The target is a GUN4-like domain-containing protein from an unclassified Nostoc.

Target sequence, possibly a single domain: MLNISNYQTVSTIDYTNLRGLLAKGKWQSADRETWELMSQALAKPRGSYIFSSDVEKIPCPDLQTIDHLWVNSSHGRFGFSVQTLIYKNVNGDYGIFCNQVGWYIYNYTSANSEFDFSLKAPIGHLPSRIWIGGSQPWRYPNALAIKLAACSIS

Starting minibinder sequence: MKKVLEFLDMMEVNQPRALKQIAEGPGLKEDMKQLKADNKETFNLLRKQAKDHPEVRKRVDELDKFLDKQANETYEKGMKELKEKEKQ

A model of the two together, with the target as the first chain:
Amino acid sequence: MLNISNYQTVSTIDYTNLRGLLAKGKWQSADRETWELMSQALAKPRGSYIFSSDVEKIPCPDLQTIDHLWVNSSHGRFGFSVQTLIYKNVNGDYGIFCNQVGWYIYNYTSANSEFDFSLKAPIGHLPSRIWIGGSQPWRYPNALAIKLAACSIS
Amino acid sequence: MKKVLEFLDMMEVNQPRALKQIAEGPGLKEDMKQLKADNKETFNLLRKQAKDHPEVRKRVDELDKFLDKQANETYEKGMKELKEKEKQ
């Protein structure tokens, strides 16, 4: 007897807009759209805040789709899998990780921009953490690395 | 102590952004509860790391108090606005 319920955990989220934004190099809009699609994949209204503890609940098909779109459109510069590789290479040191991907750690309110939404940004800079992590920003890259491994995304 | 000071600087800037997103978002009550629990855990860890450095510990305590006040004010304003919308 075939048990269809075990097979049917599949997202129906429409990635057309994200794909178009990335193809046009609209990195800031793509970053925001990524946040909204991830909240939707978590069965939350679009634009809901995402805590680091929510990362484990993201369906693998959605996470893989988002990562492939970012990696391909940026020619390997951006994407969750790119960030996770960097995080692993620095042995999970959040401070070194942030320095390498160009995420400010201190006194960045004196700068014109907290994030660089261009291909000049460091490898792994996007998607940003602007919409996730709150007061526990170090938990996000670790949670992401664990989730990508669980999803077999590399 | 350099890493603790770096985290304090980052939290001081990032926390207002998270508060704004939560206050304007659909899950104000539950998300604020989660944020405050995360803050409590964070500052307890930072106090442990700074236990032998009184000047750093003072900054940890001051930021904790500042961010908690900010979270409470943001929550109260957001809840008031939600109640006003429910009456319309």
């Amino acid at each position: 007897m075939l048990n269809i319920s075990n097979y049917q955990t599949v997202s129906t989220i429409d990635y057309t807009n994200l794909r178009g934004l990335l193809a046009k190099g609209k990195w800031q809009s793509a970053d925001r759209e990524t946040w909204e699609l991830m909240s939707q994949a978590l069965a939350k209204p679009r634009g809901s805040y995402i805590f680091s503890s929510d990362v484990e609940k993201i369906p693998c098909p959605d996470l893989q789709t988002i990562d492939h779109l970012w990696v391909n459109s940026s020619h390997g510069r951006f994407g969750f899998s790119v960030q996770t590789l960097i995080y692993k290479n620095v042995n999970g040191d959040y401070g070194i990780f942030c320095n390498q991907v160009g995420w400010y750690i201190y006194n960045y309110t004196s700068a014109n921009s907290e994030f660089d939404f261009s291909l000049k940004a460091p490898i792994g800079h996007l998607p940003s953490r602007i919409w996730i992590g709150g007061s526990q920003p170090w938990r996000y890259p670790n949670a992401l690395a664990i989730k990508l491994a669980a999803c077999s995304i590399s | 102590m350099k890493k603790v000071l770096e985290f304090l600087d980052m939290m001081e800037v990032n926390q207002p952004r998270a508060l704004k997103q939560i206050a304007e978002g659909p899950g104000l009550k539950e998300d604020m509860k989660q944020l405050k629990a995360d803050n409590k855990e964070t500052f307890n860890l930072l106090r442990k790391q700074a236990k032998d450095h009184p000047e750093v510990r003072k900054r940890v305590d001051e930021l904790d108090k500042f961010l908690d006040k900010q979270a409470n004010e943001t929550y109260e304003k957001g809840m008031k606005e939600l109640k006003e919308k429910e009456k319309q």

All structures and outcomes here are computed predictions, with nothing measured in the laboratory.

## Step 1: F7R and N14D

With F7R and N14D in its first helix, the binder is predicted to bind better than the starting design. N14 only grazes the target's G134, whereas D14 forms a salt bridge with target R129 and rests against P137. R7 lies on target W138, as F7 did, and binder Q15 gains contact with target S135. The new charge pair is a plausible source of the gain, although the swaps are not tested separately. Both carry forward.

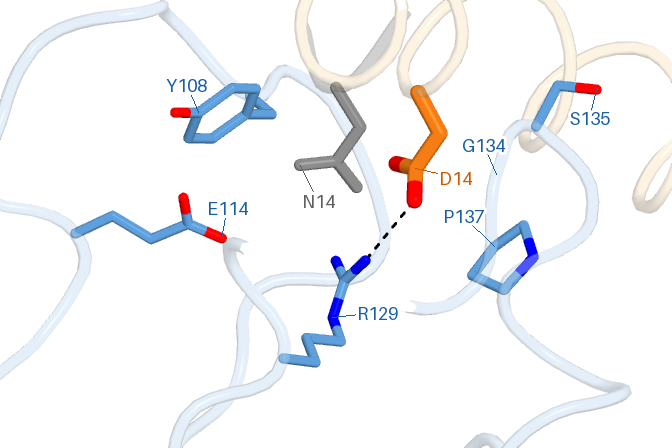
N14D is shown with the old side chain in gray, the new one in orange and target residues, including R129, G134 and P137, in blue. The close-ups each come from a single predicted structure, whose polar contacts are dashed; the text follows the consensus of the predictions, so the two can differ.

## Step 2: D14H, D31N and L45D

Adding D14H, D31N and L45D improves predicted binding over the best design so far. H14 trades the salt bridge for a hydrogen bond to the backbone of target I105, and it lies against Y108, S135 and P137. Histidine may suit this site because it combines a flat ring with polar nitrogens.

In the second helix, N31 keeps the contact with target F51 but lacks the aspartate's salt bridge to K44 and hydrogen bond to the Y49 backbone. Binder position 45 has no lasting target contact before or after. Elsewhere, binder D38 and T42 gain hydrogen bonds to target Q136, while target S135 gains contact with binder A18 and loses its bond to binder N39. No single swap can be credited, and all three are kept.

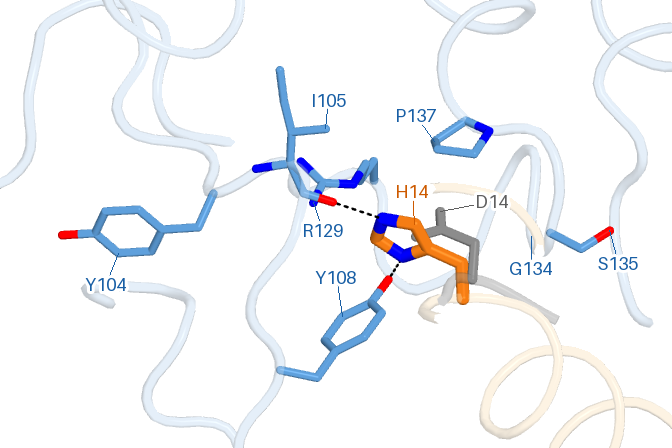
D14H is shown with target I105, Y108, R129, S135 and P137.

## Step 3: E6L and Q21L

The first-helix swaps E6L and Q21L leave predicted binding about the same. E6 rests on target Y106, while L6 merely brushes I105 and Y106. L21 stays against target Y49 and reaches W131, but its side chain cannot make the glutamine's hydrogen bond to the I130 backbone. Added nonpolar contact may offset that loss. Binder R17 also gains a salt bridge to target E114. Neither swap is kept.

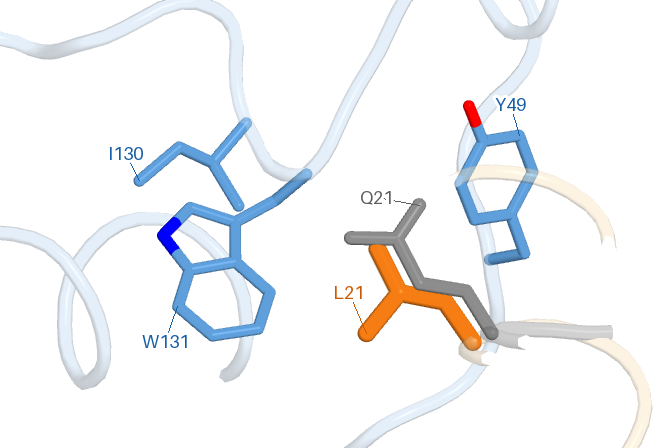
Q21L is shown beside target Y49, I130 and W131.

## Step 4: R7M, V13Y and Q21F

A design carrying R7M, V13Y and Q21F is predicted to bind worse than the best design so far. M7 preserves the contact with target W138. Where V13 touches only target Y108, Y13 spreads over Y106, N107 and Y108 and hydrogen bonds to that loop's backbone. F21 remains on target Y49 but loses the bond to I130.

In the second helix, binder D38 and E41 engage target R139, while binder T42 no longer lies against target Q136. The losses may outweigh the additions, but the contacts do not identify a cause. The swaps are dropped.

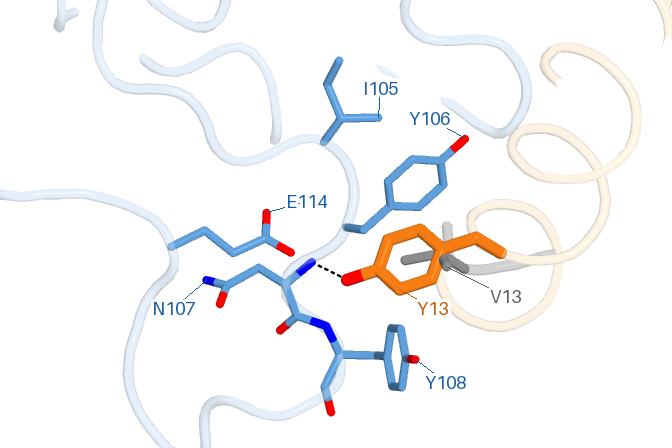
V13Y is shown along target Y106, N107 and Y108.

## Step 5: R7Y, M10F and V13I

Combining R7Y, M10F and V13I makes no clear difference to predicted binding. Y7 takes the arginine's place against target W138. F10 retains the methionine's contacts with target Y94, I105 and W138 and adds Y106 and P137, while I13 extends from target Y108 to Y106. This largely nonpolar surface appears to accept bulkier side chains without rewarding them. The best design so far is unchanged.

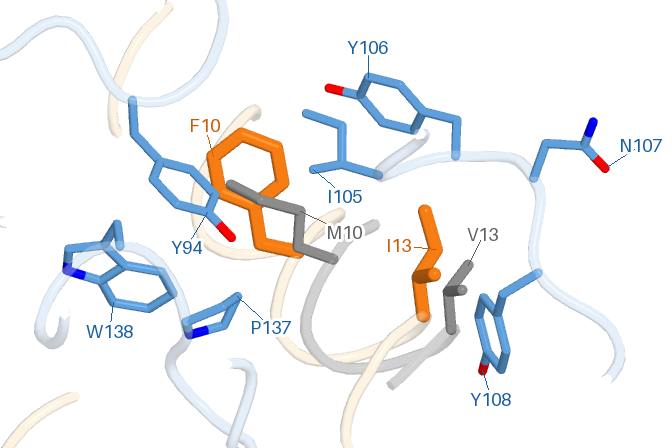
M10F and V13I are shown with target Y94, I105, Y106, Y108, P137 and W138.

## Step 6: H14Y, N31L and N39G

Predicted binding worsens with H14Y, N31L and N39G. Y14 keeps the hydrogen bond to the target's I105 backbone and adds one to R129, but leaves Y108. L31 touches target Y49 as well as F51. G39 gives up the asparagine's hydrogen bond to target Q136, and glycine also tends to destabilize helices.

Binder R17 gains contacts with target N107 and E114, while binder A18 separates from target S135. A less secure second helix is one possible explanation, though the larger ring at position 14 could also contribute. None of the swaps carries forward.

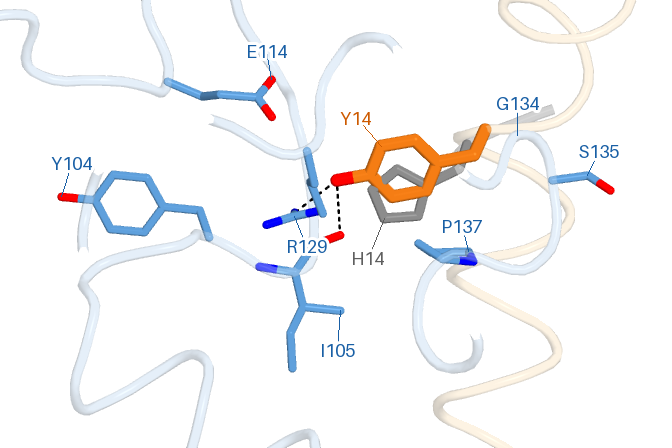
H14Y is shown among target I105, R129, S135 and P137.

## Step 7: R7V and E41G

With R7V and E41G, the binder is predicted to bind about as well as the best design so far. The short valine still reaches target W138, suggesting that this contact needs neither the length nor the charge of arginine. Binder position 41, in the second helix, makes no persistent contact as glutamate or glycine. Both swaps are set aside.

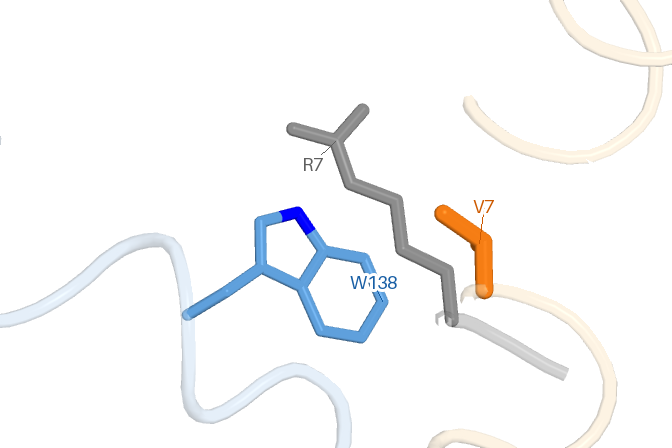
R7V is shown next to target W138.

## Step 8: R7L, Q21M and D38W

R7L, Q21M and D38W together are roughly neutral for predicted binding. L7 maintains the contact with target W138. M21 exchanges the glutamine's backbone hydrogen bond for nonpolar contact across target Y49, I130 and W131, much as leucine did. W38 lies against target Q136 and R139, replacing the hydrogen bond from the binder's backbone to Q136. At both sites, packing may compensate for a lost polar contact. The swaps are not retained.

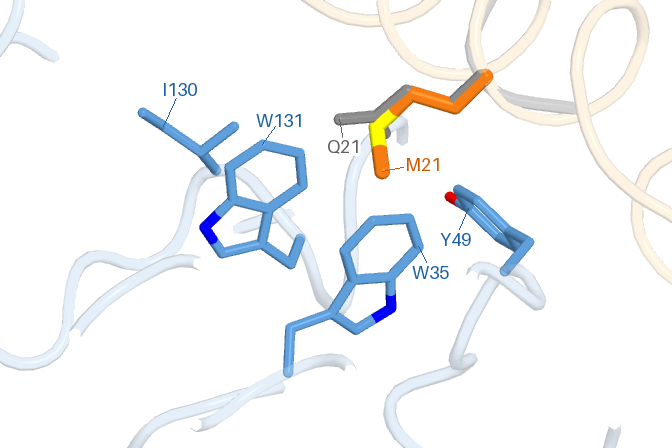
Q21M is shown with target W35, Y49, I130 and W131.

## Step 9: H14F, Q21Y and N31G

The combination of H14F, Q21Y and N31G is predicted to bind worse. F14 contacts target I105, Y106, S135 and P137, but its ring cannot make the histidine's hydrogen bond. Y21 touches target Y49 and G133 and loses the bond to I130. G31, lacking a side chain, nearly loses contact with target F51.

New contacts from binder M10, I22 and Q34 evidently do not compensate. The lost hydrogen bonds and the glycine beside target F51 may each play a part, and all three swaps are discarded.

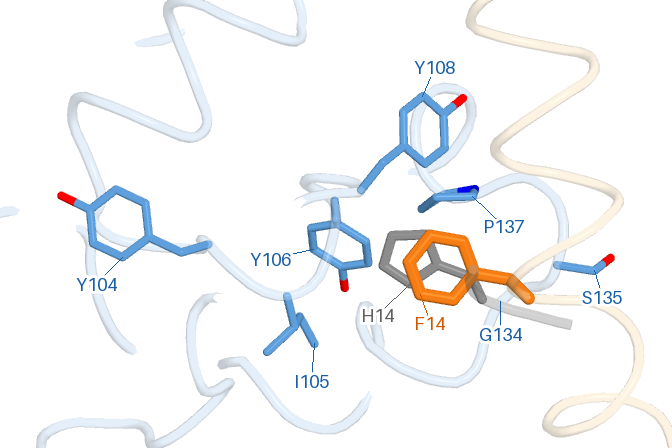
H14F is shown with target I105, Y106, Y108, S135 and P137.

## Step 10: H14L, R17V and L35I

Introducing H14L, R17V and L35I weakens predicted binding. L14 touches target Y106, Y108, S135 and P137 without bonding to I105. In the first helix, the long R17 hydrogen bonds to target Y108 and the I130 backbone, whereas V17 only leans on Y108. In the second, I35 meets target F51 as leucine did.

Binder A18 also loses target S135, and binder D38 loses its bond to target Q136. Removing so much polar anchoring probably contributes, although the arginine's share is not isolated. The best design so far stands.

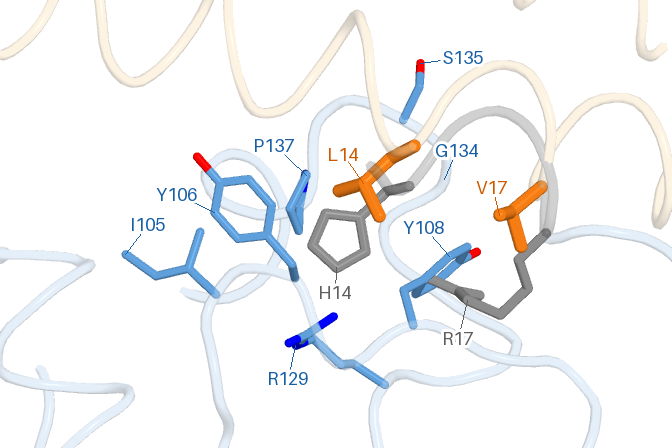
H14L and R17V are shown with target I105, Y106, Y108, S135 and P137.

## Step 11: H14F, Q21M and E81K

Predicted binding is essentially unchanged by H14F, Q21M and E81K. F14 lies against target I105, R129, S135 and P137, and M21 against target Y49 and W131. Binder position 81, in the third helix, has no stable contact with either charge.

The hydrogen bonds to the target's I105 and I130 backbones are both gone, so neither seems indispensable. This also suggests that H14F alone does not explain step 9, where it accompanies Q21Y and N31G. The swaps are not adopted.

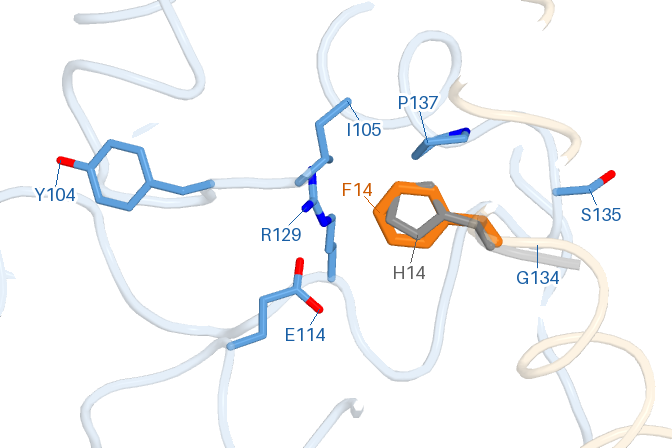
H14F is shown beside target I105, R129, S135 and P137.

## Step 12: E6L, R7L and E41I

The swaps E6L, R7L and E41I give predicted binding on a par with the best design so far. L6 touches target I105 in addition to the glutamate's partner, Y106. L7 stays on target W138, and I41, like E41, finds no steady partner. Extra hydrophobicity at these positions appears to offer little, and nothing carries forward.

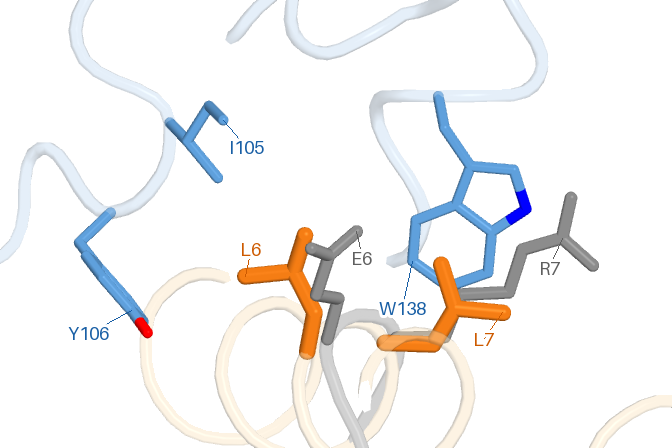
E6L and R7L are shown with target I105, Y106 and W138.

## Step 13: V13A, L46F and G78A

With V13A, L46F and G78A, one in each helix, the binder is predicted to bind better. A13 gives up the valine's contact with target Y108. L46 has no consistent target contact, but F46 reaches target W138, bringing an aromatic ring to a tryptophan already met by the first helix.

Binder position 78 remains off the interface, though alanine generally favors a helix more than glycine does. The new aromatic contact is the most visible explanation, but either alanine could contribute. All three swaps join the best design so far.

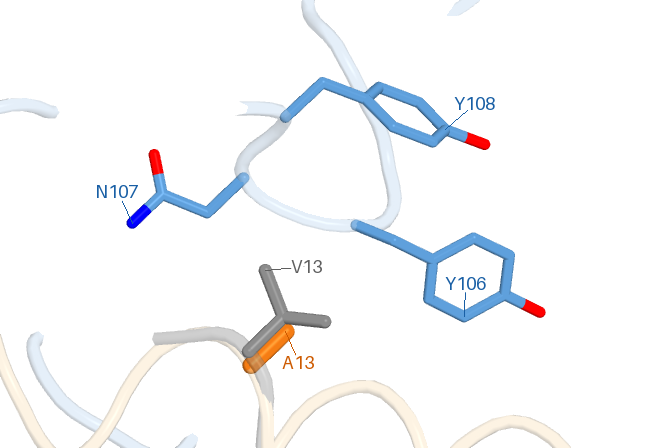
V13A is shown near target Y106, N107 and Y108.

## Step 14: M10L, P26K and Q34L

M10L, P26K and Q34L yield a design predicted to bind worse than the best design so far. L10 keeps the methionine's contacts with target Y94, I105, P137 and W138 and adds Y106, so the contacts reveal no penalty there.

In the binder's loop, P26 touches target P45 and S48, while the more flexible K26 retains only P45. In the second helix, L34 stays on target F51 but loses the glutamine's hydrogen bond to S53. Either loss could loosen this end of the interface. The swaps are rejected.

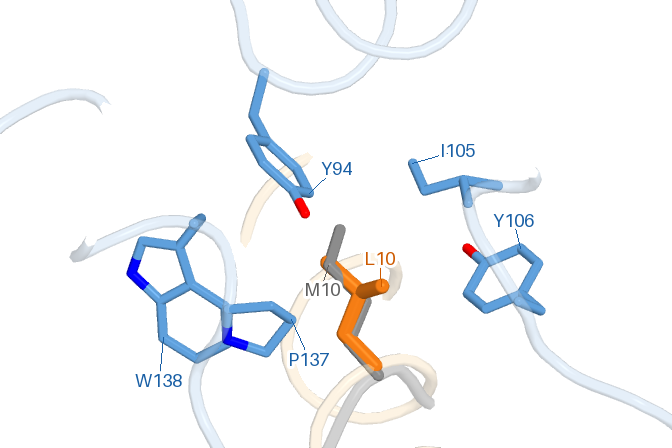
M10L is shown among target Y94, I105, Y106, P137 and W138.

## Step 15: A18S, I22Y and D38H

After A18S, I22Y and D38H, predicted binding is worse. The small A18 nestles against target Y49, G134 and S135, and S18 replaces that packing with a hydrogen bond to the G134 backbone. Y22 bonds to the same backbone, keeps the isoleucine's contact with target Y49 and adds F51. H38 also meets target F51, but the binder's backbone bond to Q136 disappears.

Binder P26 loses target P45, and binder Q34 loses its bond to target S53. The larger side chains may disturb a close fit, and none is kept.

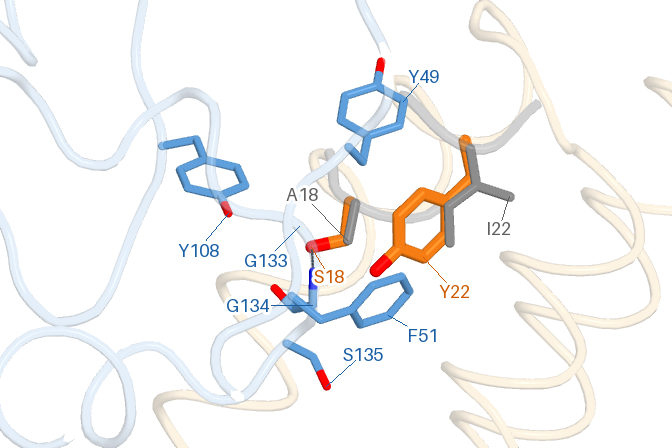
A18S and I22Y are shown with target Y49, F51, G134 and S135.

## The final design and what the predictions favor

The best design overall comes from step 13. It differs from the start by F7R, V13A, N14H, D31N, L45D, L46F and G78A, and is predicted to bind far better, with a confidently modelled interface.

Final sequence: MKKVLERLDMMEAHQPRALKQIAEGPGLKENMKQLKADNKETFNDFRKQAKDHPEVRKRVDELDKFLDKQANETYEKAMKELKEKEKQ

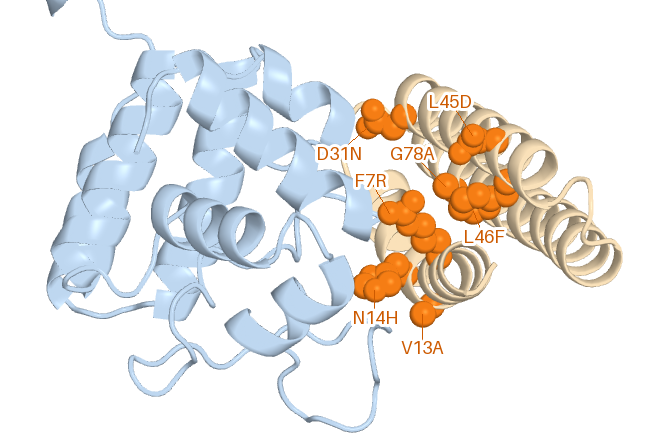
The final complex is shown with the target in pale blue, the binder in pale orange and the side chains that differ from the start as orange spheres.

The predictions favor a binder whose first two helices cover the target's aromatic residues and hydrogen bond to its loops. Because swaps come in groups, preferences at single positions remain inferences. Around target W138, the favored arrangement has phenylalanine at binder position 46 and methionine or phenylalanine at 10, while position 7 accepts varied side chains. Histidine is favored at binder position 14, between target I105 and P137, although phenylalanine is tolerated in one combination. A long, charged arginine at 17 reaches target E114 and I130.

Near target Y49, the predictions favor a small alanine at binder position 18, isoleucine at 22, and glutamine, leucine or methionine at 21, followed by proline at 26 in the loop. Binder N31 and Q34 cover target F51, with Q34 bonding to target S53, while binder N39, T42 and the D38 backbone bond to target Q136.

Features to avoid, each seen only in combinations predicted to bind worse, include aromatic rings at binder positions 13, 21 or 22, glycine at 31 or 39, and nonpolar replacements for R17 or Q34. Added bulk or contact alone does not reliably improve predicted binding.